Researcher: How does this antibody Fv sit on its target, a Flavobacterium glycosyltransferase 2-like domain-containing protein?

Target: MLAIIIPYYKLTFFEATLQSLAAQTCQDFKVYIGDDASPENPAMLLEKYKGKFDFVYHRFATNLGGTSLTKQWERCITLSGNEEWLMILGDDDVLGRM

Starting design: VH: QVQLVESGGGLVKPGGSLRLSCVSSGFTFSIFAMSWVRQAPGGGLEWVANIELDDNFKYYVDSVKGRFTSSRDNTKNSLFLQLNSLRAEDTGIYYCTRDHYGFDNWGQGTLVTVSS VL: DVVLTQSPLSLPVILGQPASISCRSSQSFLSSIDSGSLNWFQQRPGQSPRRLIYKLSDRASGVPERFSGSGSGTDFTLEISRVEAEDVGIYYCMQTLQAPWTFGQGTKVEIK

Here is the predicted structure of the unmutated complex.
């Protein structure tokens, strides 16, 4: 029932973010990853986490977060479905155990 | 229901100009990136321009750079494409499209004919 | 730029029979996540294109189950399990792997 929105740009700390999601014992969430036209393609990393939690990935055509982080968040939110709750998790943030 | 309606096409001589419009309804226009895609005679599709959530972030394919300018007015749910220095190879049907995991909704298109 | 090459360009079909359209990419989609950047569109006669398949294999809303998409690497396929008269038109693959987003040349499907 929770949408977790990840505006993605950098690989540097992203695996820690993914590991924290995979480590959740309660996985009543779906992850939506919006790639801000990053030069660092996360696809090979994301492949390692297929089946570890429910996620979808989309790459936007042009970078937006370099000038407007809020606008990058807004378009990433459009990727989510009809979840009752949503949160934004950065590509360098970790989710504590819930 | 998502709707996109293009207008402003027509017949123009090489070197001429046209302004295309796309009016949207049925969704929150201001939070979606929008694109223009054209279809040549014979069927080929080409992504022409992309505009992010406001006028500050625009992309153009090389064949139209410096000649075409896209813009949007989020208060009027409207997308625009200014076509300048038109060439015969710009002839085609111009569609506006919404980006939601790619081009999920297309208008009916507006015909641009560039002919001497 | 990623070049998508469709085959065949013209596909005469028999009602009720299967049909298949190939899309080959100039660049490899290296992972299953990258393969989700391959999409298919349908354009019926006199209509604008409509989205058919996105994320490689997901059908857009209202698209019948007879349509399926698959593939990996450089080779992708759209299949129609039982062709119906309404399936006449032009089919395009399109990629969102890297900008600029590009289309295949189209495959015209028509009834024999």
């Amino acid at each position: 029932m929770l949408a977790i929105i990840i505006p993605y740009y950098k690989l540097t700390f992203f695996e820690a973010t993914l590991q924290s999601l995979a480590a959740q014992t309660c996985q009543d969430f779906k992850v939506y990853i919006g790639d801000d036209a990053s030069p660092e393609n996360p696809a090979m990393l994301l492949e390692k986490y297929k089946g570890k939690f429910d996620f979808v990935y989309h790459r936007f055509a042009t970078n937006l977060g370099g000038t407007s982080l809020t606008k990058q968040w807004e378009r990433c939110i459009t990727l989510s479905g009809n979840e009752e709750w949503l949160m934004i998790l950065g590509d360098d943030d970790v989710l504590g155990r819930m | 229901q998502v709707q996109l309606v293009e207008s402003g096409g027509g017949l123009v001589k090489p070197g001429g100009s046209l302004r295309l419009s796309c009016v949207s309804s049925g969704f929150t226009f201001s939070i979606f990136a929008m694109s223009w895609v054209r279809q040549a005679p014979g069927g080929g599709l080409e992504w022409v321009a992309n505009i992010e959530l406001d006028d500050n972030f625009k992309y153009y394919v090389d064949s139209v750079k410096g000649r075409f300018t896209s813009s949007r007015d989020n208060t009027k749910n409207s997308l625009f494409l200014q076509l300048n220095s038109l060439r015969a190879e710009d002839t085609g049907i111009y569609y506006c499209t919404r980006d939601h995991y790619g081009f999920d909704n297309w208008g009916q298109g507006t015909l641009v004919t560039v002919s001497s | 730029d990623v070049v998508l090459t469709q085959s065949p360009l013209s596909l005469p079909v028999i009602l009720g029979q299967p049909a298949s359209i190939s899309c080959r990419s100039s660049q490899s989609f290296l992972s299953s996540i990258d393969s989700g950047s391959l999409n298919w569109f349908q354009q019926r006669p006199g209509q604008s294109p409509r989205r058919l398949i996105y994320k490689l294999s997901d059908r857009a809303s209202g698209v019948p189950e007879r349509f399926s998409g698959s593939g990996s690497g450089t080779d992708f396929t759209l299949e129609i399990s039982r062709v119906e008269a309404e399936d006449v038109g032009i089919y395009y693959c399109m990629q969102t792997l890297q900008a600029p987003w590009t289309f295949g040349q189209g495959t015209k499907v028509e009834i024999k």

Modeller: The heavy chain (HC) covers the target's Lys71 to Leu79 helix and the preceding loop, with HC Tyr101 reaching a neighbouring strand. The light chain (LC) lays CDR-L1 against the helix bearing Ala43 and Glu47. Numbering is sequential along each chain, and residues without HC or LC are the target's. All structures and binding effects here are computed, not measured.

Researcher: What happens with HC Leu53 to Arg, LC Ser31 to Asn and LC Trp101 to Phe?

Modeller: This step is predicted to impair binding. In CDR-H2, HC Arg53 trades packing on Lys71 and Arg75 for a salt bridge to Glu74, while CDR-H1 loses contacts. LC Asn31 hydrogen-bonds to the Ala43 backbone, and LC Phe101 keeps CDR-L3 on Ala61. No single substitution can be blamed.

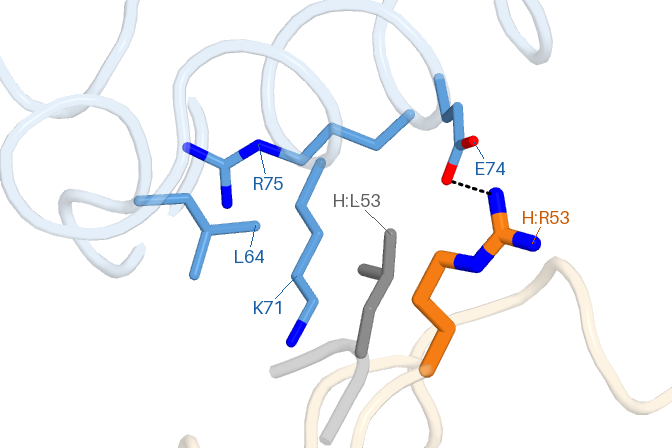
HC Leu53 to Arg with target Leu64, Lys71, Glu74 and Arg75; close-ups show old side chains gray, new ones orange and target residues blue. In every panel, a dashed line is a polar contact in that particular model; a bond that most other predictions lack is treated as absent in the text.

Researcher: And LC Ser31 to Thr with LC Lys55 to Leu?

Modeller: The modelled interaction gets stronger, making this the parent, the design that new steps build on and are compared with. Threonine's extra methyl may explain why LC Thr31 packs on Met44 and Glu47 as well as Ala43. LC position 55, in CDR-L2, only grazes the strand with either residue. The credit belongs to the pair.

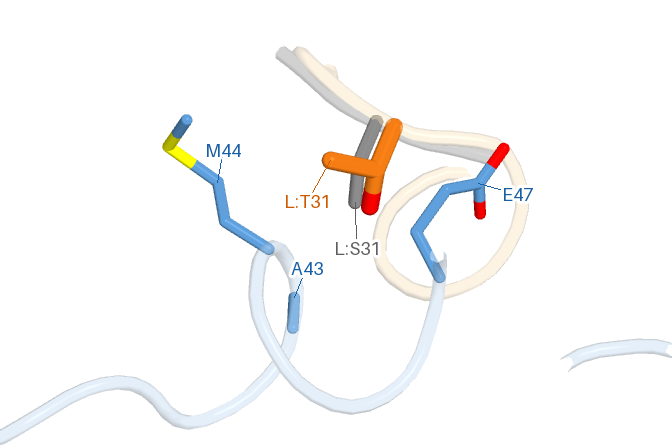
LC Ser31 to Thr with target Ala43, Met44 and Glu47.

Researcher: What about HC Phe57 to Asn?

Modeller: It is expected to help, and carries forward. This CDR-H2 residue still packs on Leu64 and Thr67, and its amide adds a hydrogen bond to Thr67. A small polar group seems to suit that loop better than a ring.

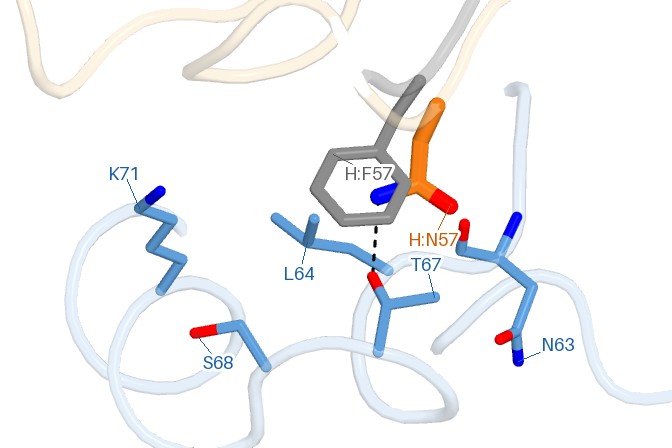
HC Phe57 to Asn with target Asn63, Leu64, Thr67, Ser68 and Lys71.

Researcher: HC Leu53 to Arg with LC Ser37 to Leu?

Modeller: The modelled interaction gets much weaker. HC Arg53 pairs with Glu74 but leaves Leu64 and Arg75. In CDR-L1, LC Leu37 reaches Tyr57 where serine had no steady contact, and LC Asp34 gains a salt bridge to Arg59. These contacts do not explain so large a loss.

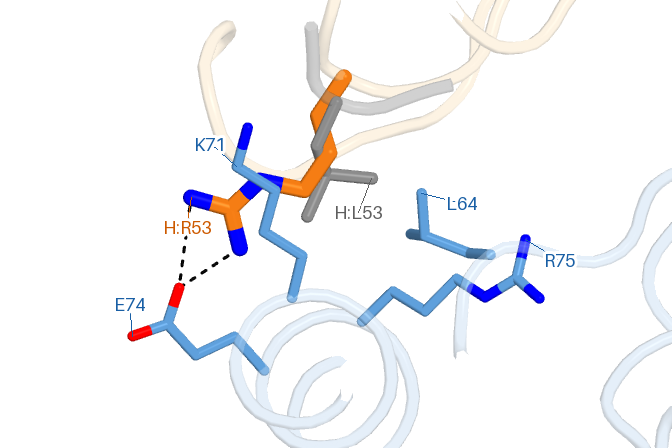
HC Leu53 to Arg with target Leu64, Lys71, Glu74 and Arg75.

Researcher: How do HC Asp99 to Val, LC Thr31 to Val and LC Ala99 to Phe fare?

Modeller: They are expected to hurt badly. HC Val99, in CDR-H3, loses a faint contact with His58 and Phe60, while LC Val31 packs as threonine does. LC Phe99, in CDR-L3, settles on Ala61, and framework HC Trp47 loses that residue, suggesting crowding. Hydrogen bonds to Thr67 and Asn41 also disappear.

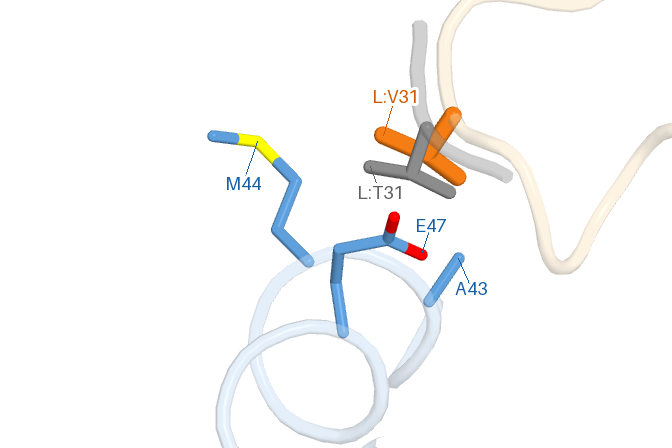
LC Thr31 to Val with target Ala43, Met44 and Glu47.

Researcher: What does HC Leu53 to Arg do alone?

Modeller: It is predicted to impair binding. The Glu74 salt bridge apparently cannot repay the loss of leucine's packing on Leu64 and Arg75, and of HC Ile31's on Glu74. Nearby Lys71 and Arg75 may also disfavor another positive charge.

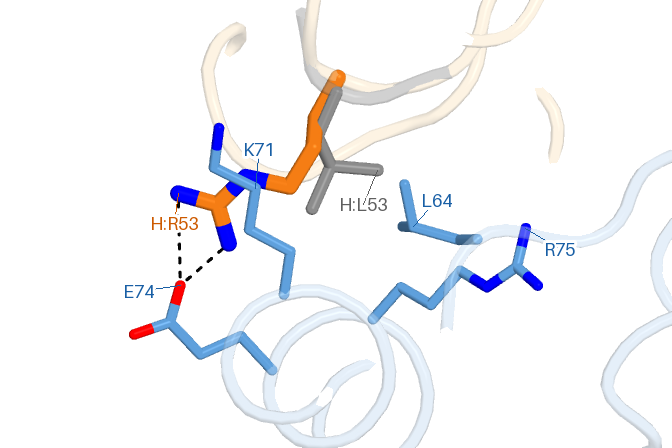
HC Leu53 to Arg with target Leu64, Lys71, Glu74 and Arg75.

Researcher: And LC Gln98 to Asn?

Modeller: Predicted binding is essentially unchanged, so the parent stays. Neither amide at this CDR-L3 position makes steady contact with the target.

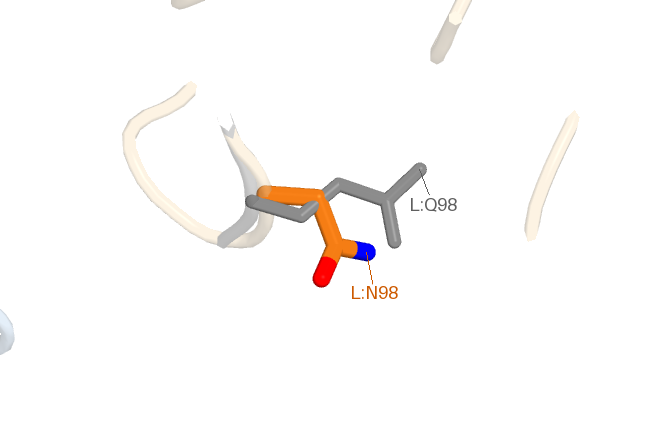
LC Gln98 to Asn, with no target residue close enough to draw.

Researcher: Suppose HC Leu53 to Arg, LC Asp34 to Gly and LC Gln98 to Asn come together?

Modeller: The modelled interaction holds about level, and the parent stays. Glycine gives up the hydrogen bond to Asn41, but LC Leu30 now packs on Ala43, and LC Thr31 hydrogen-bonds to the Ala43 backbone and Glu47. HC Arg53 adds a bond to the Glu74 backbone, though other HC contacts fade. LC Asn98 only brushes Arg59 and is neutral alone, so glycine probably offsets arginine's cost by letting CDR-L1 resettle.

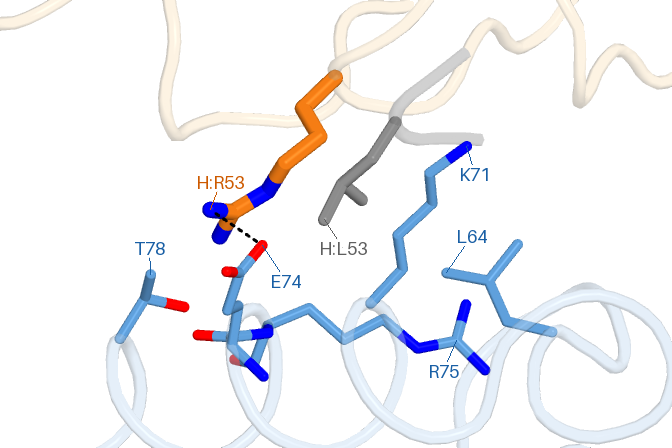
HC Leu53 to Arg with target Leu64, Lys71, Glu74, Arg75 and Thr78.

Researcher: What about HC Gly102 to Ser with LC Ile33 to Asn?

Modeller: That pair is expected to hurt. LC Ile33 lies across Ala43, Leu46, Phe55 and Tyr57, a hydrophobic patch between helix and strand. Asparagine keeps only Leu46 and Tyr57, and neighbouring hydrogen bonds to Lys50 and Asn41 go. Polarity on that patch is the likelier cause, though HC Ser102, in CDR-H3, also loses glycine's slight contact with His58.

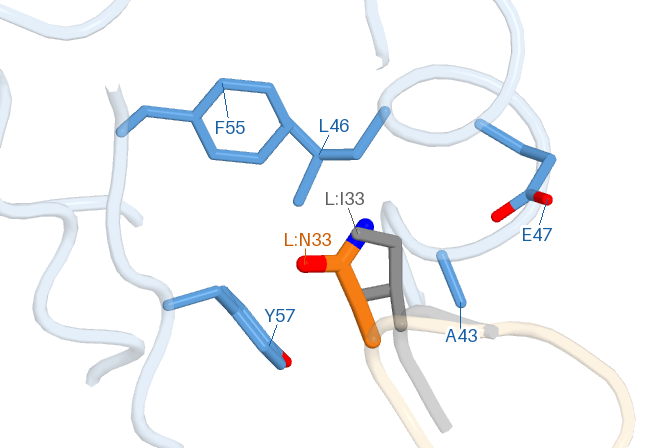
LC Ile33 to Asn with target Ala43, Leu46, Glu47, Phe55 and Tyr57.

Researcher: HC Tyr101 to Gln, LC Ser32 to Glu and LC Leu97 to Gln?

Modeller: Predicted binding is greatly impaired. Without the tyrosine, CDR-H3 loses Val56 and its hydrogen bond to the Leu79 backbone. LC Glu32 forms a salt bridge with Lys50 but puts negative charge beside Glu47. Either could be costly. LC position 97, in CDR-L3, just skims Arg59 before and after.

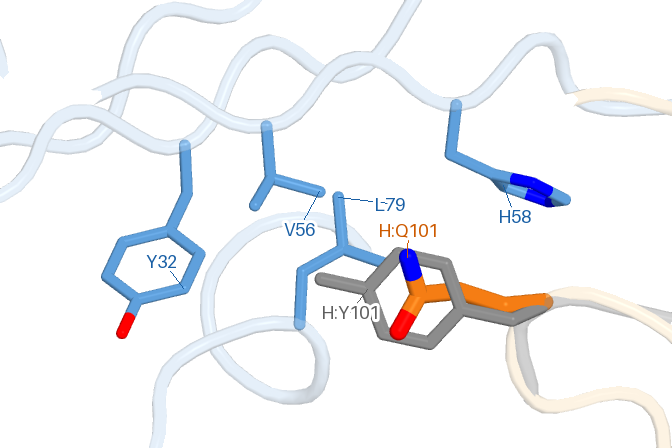
HC Tyr101 to Gln with target Tyr32, Val56, His58 and Leu79.

Researcher: And LC Ala99 to Tyr?

Modeller: The modelled interaction gets weaker. Alanine lightly touches Ala61, whereas tyrosine finds no steady partner, and contacts with Thr62, Thr67 and Asn41 vanish. As with phenylalanine here, a bulky ring may disturb how the chains sit.

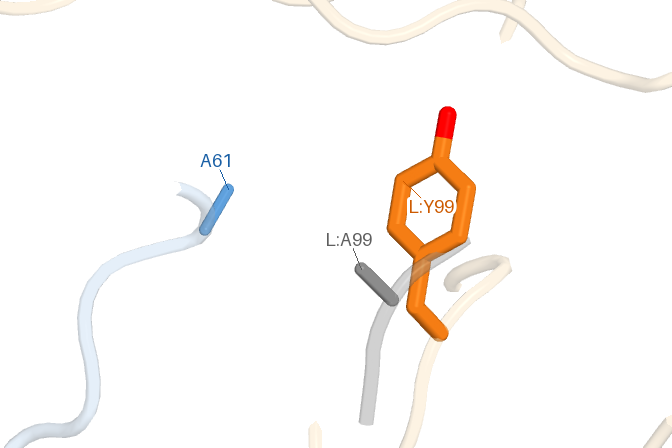
LC Ala99 to Tyr with target Ala61.

Researcher: What comes of HC Leu53 to Arg, LC Asp34 to Gly and LC Ser37 to Leu?

Modeller: Together they are predicted to improve binding, and become the parent. LC Leu37 now spans Tyr57, His58 and Arg59, while LC Leu30 packs on Asn41, Ala43 and Met44. HC Arg53 holds Glu74 by side chain and backbone, although CDR-H1 loses some packing. Only LC Gly34 separates this from the much weaker arginine and leucine pair. Giving up the aspartate and its Asn41 bond probably frees CDR-L1 to seat both leucines.

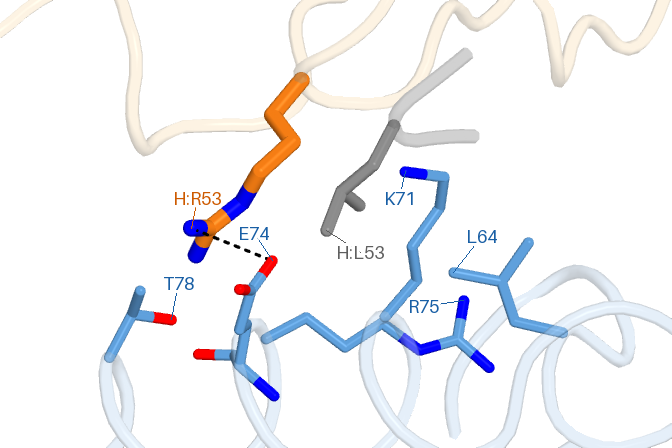
HC Leu53 to Arg with target Leu64, Lys71, Glu74, Arg75 and Thr78.

Researcher: How about HC Arg53 to Glu, LC Ile33 to Asp and LC Leu55 to Lys?

Modeller: These are expected to hurt severely. No reliable binding arrangement emerges, so the new contacts are unknown. From the parent's geometry, HC Glu53 would face the like charge of Glu74, LC Asp33 would put charge on the hydrophobic patch, and LC Lys55 would replace a leucine now resting on Val56.

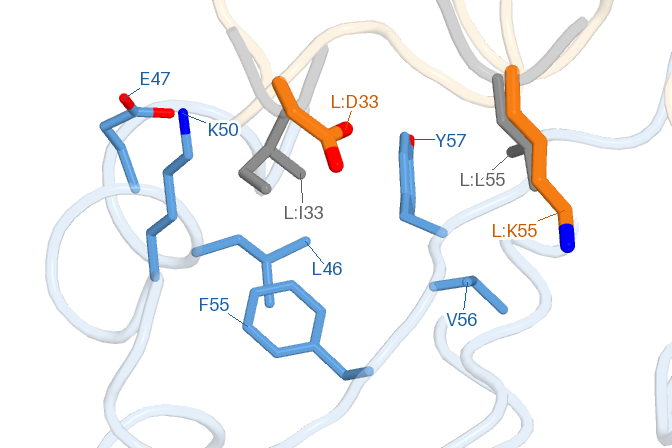
LC Ile33 to Asp and LC Leu55 to Lys, laid onto the parent's pose, with target Leu46, Glu47, Lys50, Phe55, Val56 and Tyr57.

Researcher: HC Asp99 to Asn, LC Gly34 to Leu and LC Leu97 to Ile?

Modeller: The modelled interaction gets far weaker. LC Leu34 packs on Ala43, but LC Leu30 loses Asn41, Ala43 and Met44, consistent with the loop needing glycine's compactness or flexibility. LC Ile97 keeps the parent's backbone hydrogen bond to Arg59. HC Asn99 loses a marginal contact with His58 and may share the blame.

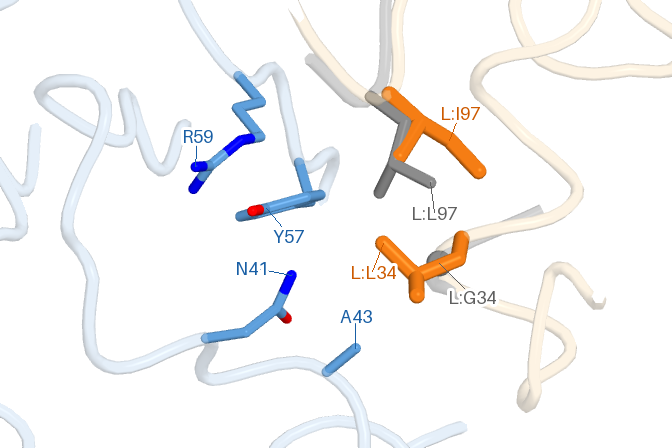
LC Gly34 to Leu and LC Leu97 to Ile with target Asn41, Ala43, Tyr57 and Arg59.

Researcher: And LC Ser32 to Leu?

Modeller: Predicted binding stays about the same, and the parent is kept. Serine's side-chain hydrogen bonds to Glu47 and Lys50 give way to packing on Lys50, apparently an even trade. The backbone bond to Glu47 survives.

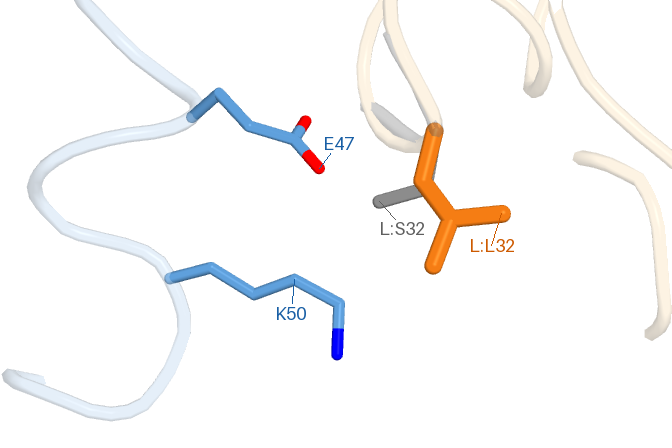
LC Ser32 to Leu with target Glu47 and Lys50.

Researcher: Which design is best overall?

Modeller: The one carrying HC Arg53 and Asn57 with LC Thr31, Gly34, Leu37 and Leu55. It is predicted to bind far more strongly than the start, with a confidently modelled interface.

Final design: VH: QVQLVESGGGLVKPGGSLRLSCVSSGFTFSIFAMSWVRQAPGGGLEWVANIERDDNNKYYVDSVKGRFTSSRDNTKNSLFLQLNSLRAEDTGIYYCTRDHYGFDNWGQGTLVTVSS VL: DVVLTQSPLSLPVILGQPASISCRSSQSFLTSIGSGLLNWFQQRPGQSPRRLIYLLSDRASGVPERFSGSGSGTDFTLEISRVEAEDVGIYYCMQTLQAPWTFGQGTKVEIK

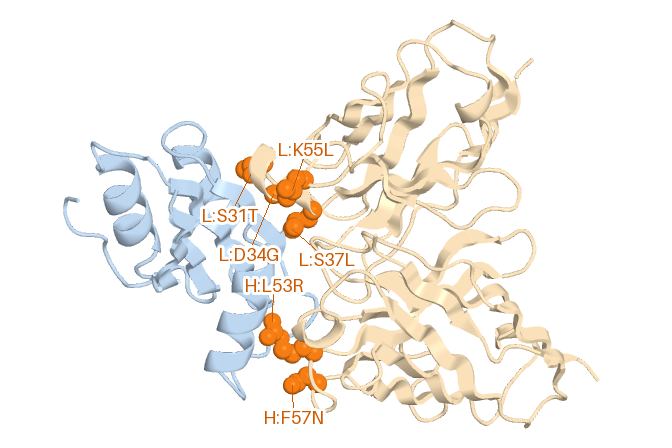
The final complex, with the target pale blue, the binder pale orange and side chains that differ from the start as orange spheres.

Researcher: What does this target want from a binder?

Modeller: The predictions favor hydrophobic packing from CDR-L1: LC Ile33 between helix and strand, LC Leu30 on the helix and LC Leu37 along the strand, the leucines apparently depending on LC Gly34. LC Thr31 offers both packing and hydrogen bonds, while LC position 32 accepts serine or leucine.

On the HC side, they favor keeping aromatic Tyr101 against the target's Val56, His58 and Leu79, and a small polar Asn57 against its loop. HC Glu52 and Asp54 complement Arg75 and Lys71. HC Arg53 pairs with Glu74, but is costly alone and is never shown to help by itself.

They disfavor rings at LC position 99 and, less certainly because other substitutions accompany them, polar residues at LC position 33, bulk at LC position 34, replacing HC Asp99, and acids facing Glu47 or Glu74.